An isoleucine on a helix sits at the heart of this site on an EthD domain-containing protein from Cylindrobasidium torrendii, with mostly nonpolar neighbors and a charged second helix nearby. The binder is a nanobody. All structures and outcomes here are a model's predictions, plausible but untested.

Target sequence: MPDSSTLPTDTTWPVPPKSSRARLLLFVRRKPGLSKEEFREYYYKHHVPSMLAIMPEPKYLKFHLMEINDEINALLESRGAETLKGYDNVMLVEAASWEDLFKIRNDEAFYKARMEDEARFIDVPSVPLPLISIPFLDD

Starting nanobody: QLQLVESGGGLVQAGGSMRLSCAASGFTNLDGMGWHRQAPGKQRELVAKIADEYAYYDDSVKGRFTISRDNTKNTVYLQMNSLKVEDTAVYYCAAVVYESRRVNNYWGQGTQVTVSS

Numbering runs sequentially along each chain, not by an antibody scheme. Every replacement is in the binder, and each variant is built on and compared with the running best.

Q: What comes of changing tyrosine 54 to arginine? In CDR2, the tyrosine rests against target Met51, Ala113 and Asp117, and hydrogen bonds to Asp117 and Arg120.

A: The variant ranks lower, with no reliable pose. Arginine might seem a good partner for target Asp117, but it probably cannot reproduce the ring's packing.

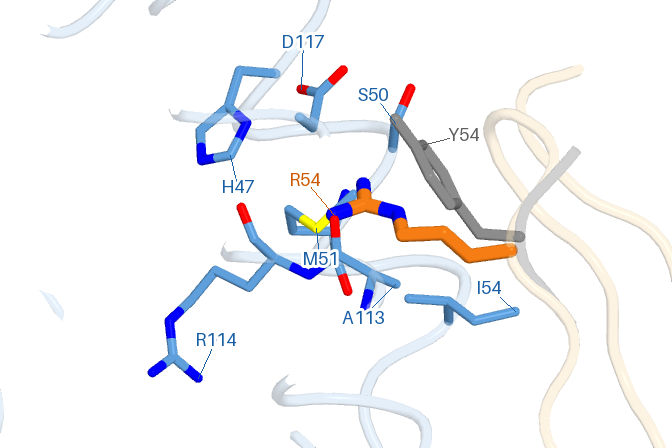
Tyrosine 54 (gray) to arginine (orange), overlaid on the earlier pose, with target Met51, Ala113 and Asp117 (blue). Only one of the repeated predictions is pictured each time, with dashes for its possible hydrogen bonds; the text goes by what most predictions agree on, which may be fewer bonds.

Q: How about aspartate 31 to isoleucine, where CDR1 touches target Pro49?

A: This ranks higher and becomes the running best. Ile31 reaches target Leu52 and Ala53 as well as Pro49, a nonpolar patch that likely suits a hydrocarbon better than a charge. Elsewhere, binder Tyr56 gains a hydrogen bond to target Asp107 and contact with Ala109.

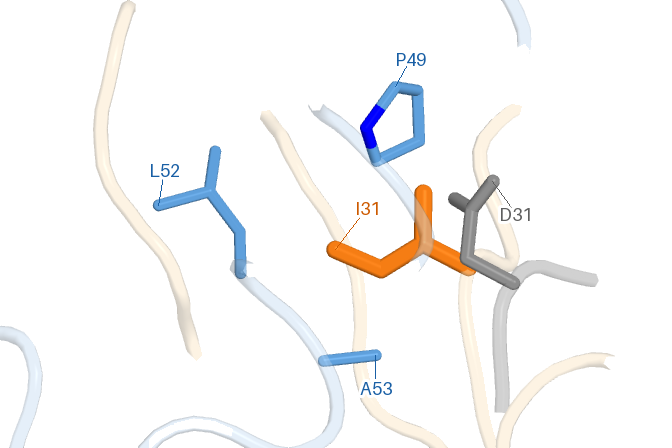
Aspartate 31 to isoleucine, with target Pro49, Leu52 and Ala53.

Q: In CDR2, does it matter if we change isoleucine 50 to valine? The isoleucine only grazes target Ile54.

A: The rank is about level, so isoleucine stays. Valine makes the same glancing contact, suggesting the missing carbon contributes little.

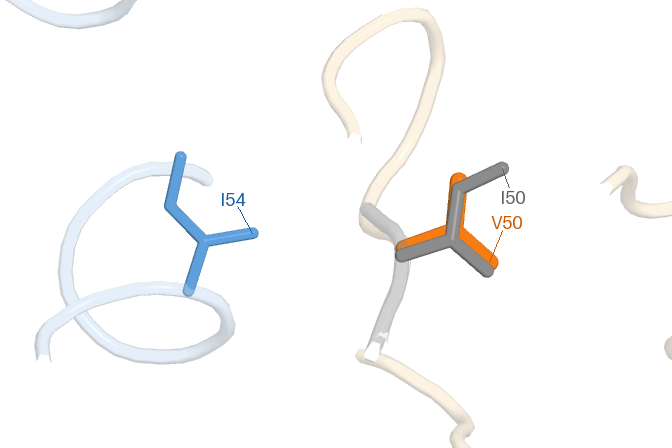
Isoleucine 50 to valine, with target Ile54.

Q: What if isoleucine 50 to valine comes with alanine 51 to phenylalanine? The alanine lies against target Ser50.

A: The pair ranks far worse and yields no dependable pose. Since valine alone is neutral, the likely cause is a phenyl ring too bulky for this spot against the helix.

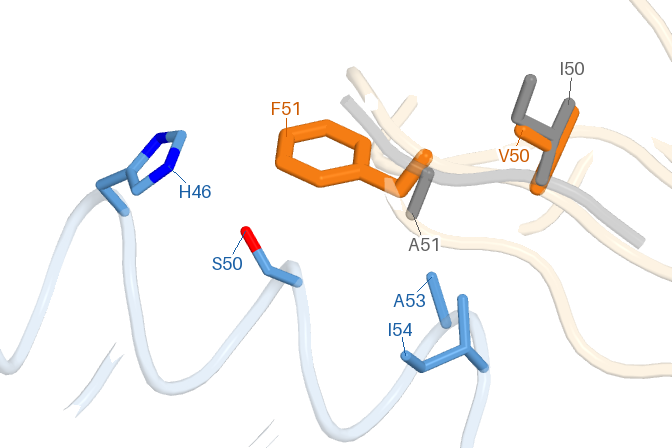
Isoleucine 50 to valine and alanine 51 to phenylalanine, with target His46, Ser50, Ala53 and Ile54.

Q: And tyrosine 54 to glycine? The tyrosine has its original contacts and now also touches target Glu116.

A: Glycine underperforms badly in silico, and the binder cannot be placed with confidence. Removing the side chain presumably forfeits both packing and hydrogen bonds, and may loosen the loop.

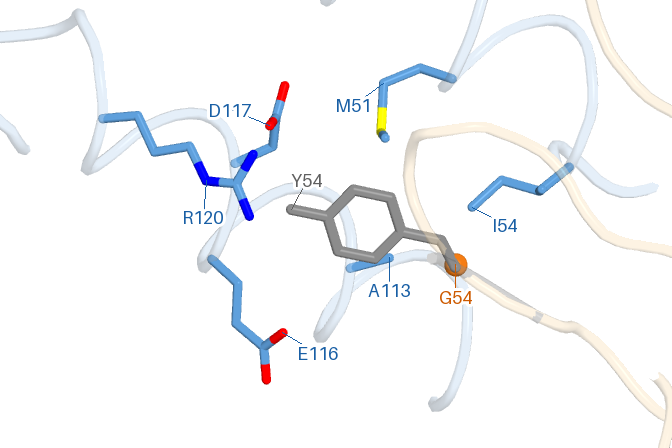
Tyrosine 54 to glycine, overlaid on the earlier pose, with target Met51, Ala113, Glu116 and Asp117.

Q: What does alanine 55 to isoleucine do, at a CDR2 position without steady target contact?

A: It ranks worse. Ile55 finds no steady partner either, while binder Ile31, Ala51 and Tyr56 lose touch with target Pro49, Ser50 and Pro56, respectively. Binder Asp59 also nears the like-charged target Glu108. The added bulk may shift how the nanobody sits.

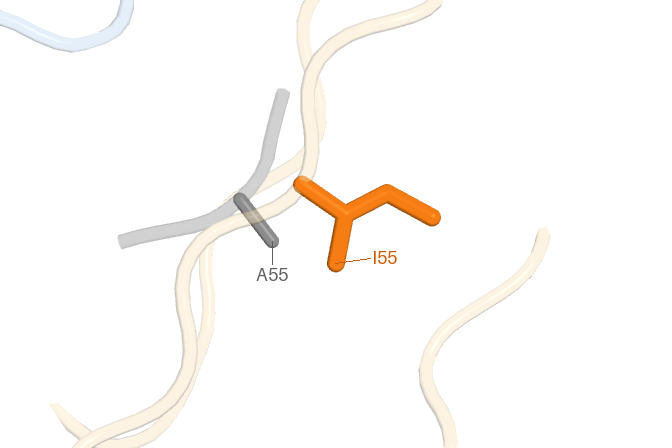
Alanine 55 to isoleucine, with no target residue close enough to draw.

Q: Over in CDR3, how does valine 96 to leucine fare? The valine contacts target Ala53.

A: The ranking hardly moves, and valine is kept. Leucine meets the same alanine. Binder Tyr56 gains contact with target Ile54 while binder Val103 loses target Pro58, perhaps an even trade.

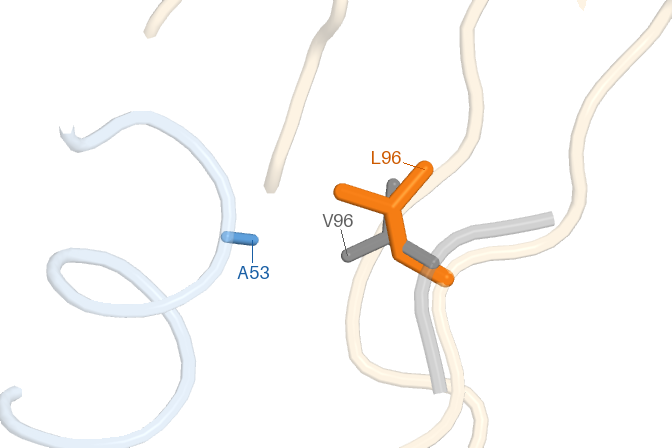
Valine 96 to leucine, with target Ala53.

Q: What happens with tyrosine 56 to lysine? This CDR2 tyrosine lies against target Pro56, Asp107 and Ala109, hydrogen bonding to the aspartate.

A: Lysine is predicted to improve binding and joins Ile31 in the running best. It forms a salt bridge with target Asp107 and still touches Ala109. Binder Lys62, in the framework, pairs with target Glu108, so matching this acidic patch probably explains the gain. Target Asp117 also acquires a backbone hydrogen bond from binder Tyr54, though the negative binder Asp52 now sits close to it.

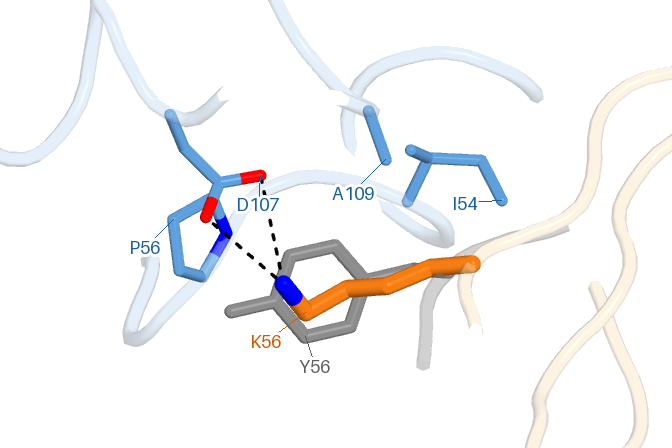
Tyrosine 56 to lysine, with target Pro56, Asp107 and Ala109.

Q: Does isoleucine 31 to leucine make a difference? The isoleucine spans target Pro49, Leu52 and Ala53.

A: Leucine ranks lower. It misses target Leu52, suggesting that shape counts alongside hydrophobicity. CDR2 contacts shift too: binder Asp52 leaves target Asp117 and hydrogen bonds to Ser50, binder Glu53 approaches the like-charged target Glu116, and binder Tyr54 loses its bond to the target backbone.

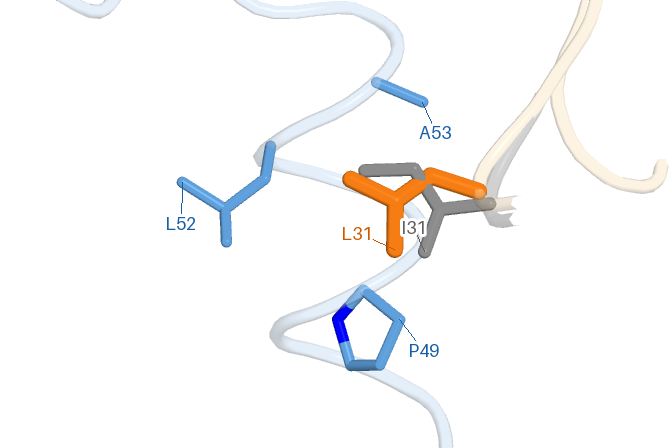
Isoleucine 31 to leucine, with target Pro49, Leu52 and Ala53.

Q: What about tyrosine 54 to glutamate? The ring currently touches target Met51, Ile54, Ala113, Glu116 and Asp117, with hydrogen bonds to that aspartate.

A: This is predicted to impair binding severely, and no trustworthy pose emerges. Glutamate gives up the ring and would bring negative charge toward an acidic helix, probably a double cost.

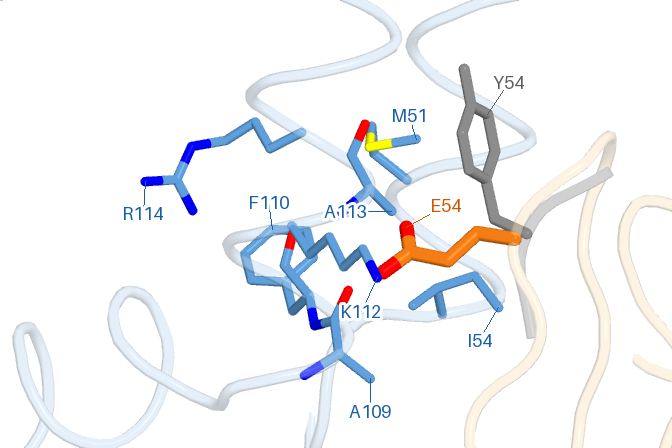
Tyrosine 54 to glutamate, overlaid on the earlier pose, with target Met51, Ile54 and Ala113.

Q: In CDR1, what follows from glycine 32 to arginine? The glycine just brushes target Ala53.

A: The variant ranks far lower. Without a reliable pose the reason is uncertain, but there may be no room for so long a side chain.

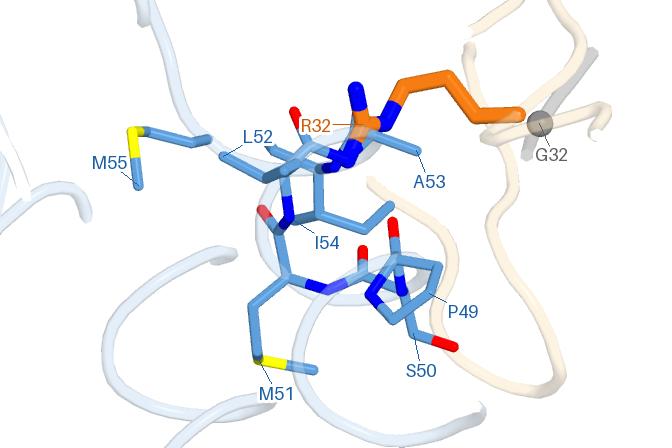
Glycine 32 to arginine, overlaid on the earlier pose, with target Pro49 through Met55.

Q: How do aspartate 52 to alanine and valine 96 to isoleucine perform together? The CDR2 aspartate forms a salt bridge with target Arg120 but lies near Asp117, and the valine touches target Ala53.

A: They outperform the running best in silico, and both carry forward. Ala52 skims target Ser50, Ile96 holds target Ala53, and binder Tyr54 loses its hydrogen bond to the target backbone. Relief from charge repulsion may outweigh the lost salt bridge, or isoleucine may fit better. Neither replacement is tested alone.

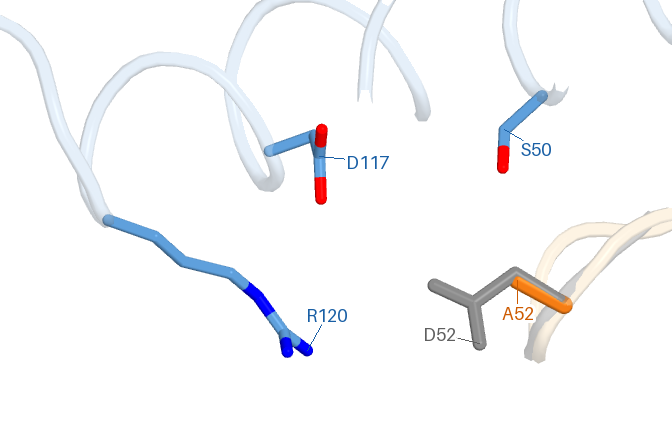
Aspartate 52 to alanine, with target Ser50, Asp117 and Arg120.

Q: What of lysine 56 to histidine plus valine 103 to tryptophan? The lysine pairs with target Asp107 and touches Ala109, while the CDR3 valine sits against target Leu52 and Pro58.

A: This combination ranks much worse. His56 contacts target Ile54, Pro56 and Ala109, but offers Asp107 a hydrogen bond in place of the salt bridge. Trp103 retains only target Pro58. Binder Ile31 also loses target Leu52, and binder Ala51 and Tyr54 lose target Ile54. Lost charge, added bulk or both could be responsible.

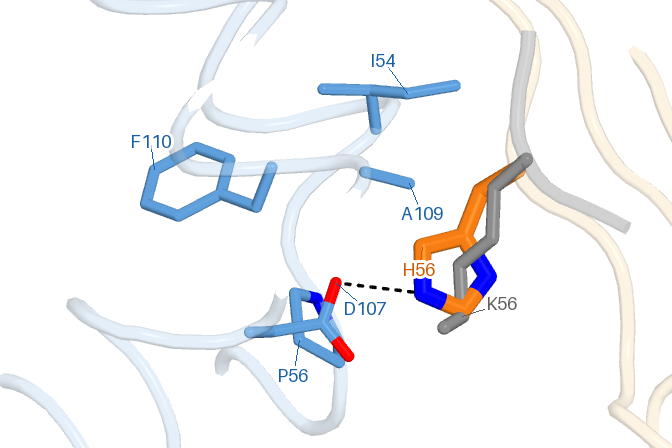
Lysine 56 to histidine, with target Ile54, Pro56, Asp107 and Ala109.

Q: Where does isoleucine 50 to methionine land? The isoleucine still makes only faint contact with target Ile54.

A: It roughly ties and is not adopted. Methionine's contact is just as faint, consistent with a position that contributes little directly.

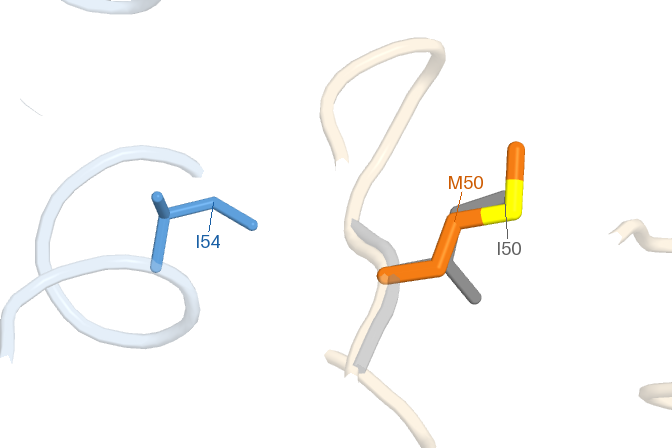
Isoleucine 50 to methionine, with target Ile54.

Q: What if tyrosine 54 to threonine accompanies tyrosine 98 to methionine? The former tyrosine bridges both target helices, and the latter, in CDR3, leans on target Leu52.

A: The rank falls sharply, leaving no credible pose. Losing the ring at binder position 54 would fit the earlier results, though the methionine's share is unknown.

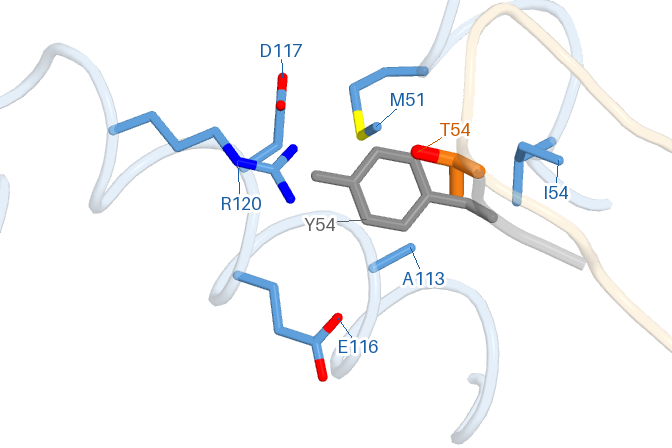
Tyrosine 54 to threonine, with target Met51, Ile54, Ala113 and Asp117.

Q: How about tyrosine 54 to glycine with alanine 55 to aspartate? The tyrosine spans the helices and hydrogen bonds to target Asp117, while the alanine now lightly touches target Ile54 and Ala109.

A: The variant underperforms heavily in silico, and its placement is unresolved. Glycine alone is already very costly in an earlier variant, so it could account for this whatever the aspartate does.

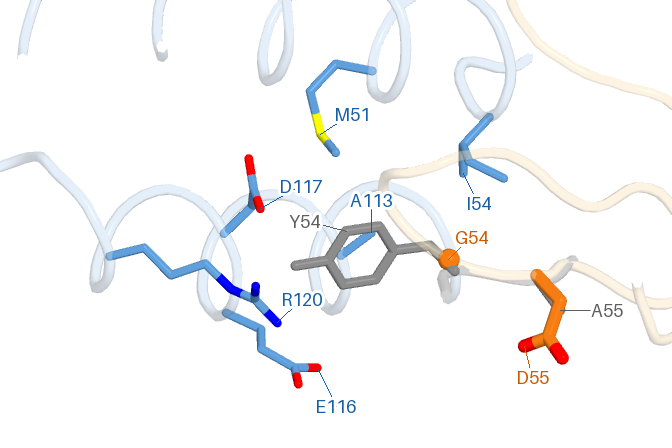
Tyrosine 54 to glycine and alanine 55 to aspartate, overlaid on the earlier pose, with target Met51, Ile54 and Asp117.

The overall best design combines aspartate 31 to isoleucine, aspartate 52 to alanine, tyrosine 56 to lysine and valine 96 to isoleucine. It ranks far higher than the start, with a confidently predicted interface.

Final sequence: QLQLVESGGGLVQAGGSMRLSCAASGFTNLIGMGWHRQAPGKQRELVAKIAAEYAKYDDSVKGRFTISRDNTKNTVYLQMNSLKVEDTAVYYCAAIVYESRRVNNYWGQGTQVTVSS

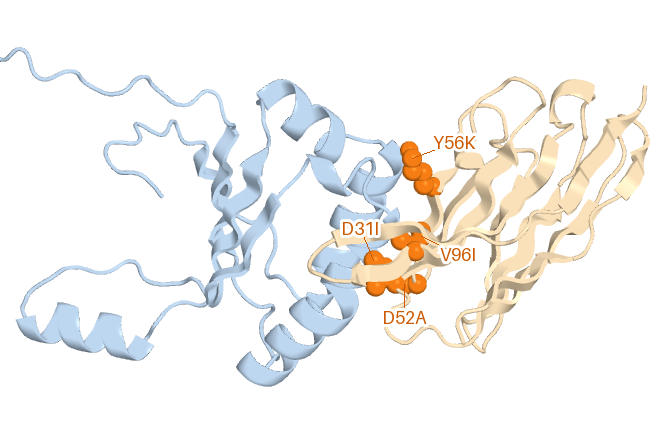
The final complex, with the target pale blue, the binder pale orange and side chains that differ from the start as orange spheres.

The predictions favor a tyrosine at binder position 54, spanning both helices and hydrogen bonding to target Asp117. They also favor nonpolar cover for target Pro49, Leu52, Ala53 and Pro58, supplied by binder Ile31, Ile96, Tyr98 and Val103, with isoleucine preferred to leucine at 31. Around this core, binder Lys56, Lys62 and Glu53 pair with target Asp107, Glu108 and Arg120, respectively, and binder Lys49 hydrogen bonds to the target backbone.

Binder position 50 tolerates valine or methionine, but the predictions favor keeping 32, 51 and 55 small, and the best design has no charge at 52. Avoid crowding those small positions, pairing histidine at 56 with tryptophan at 103 and, above all, giving up the binder's Tyr54.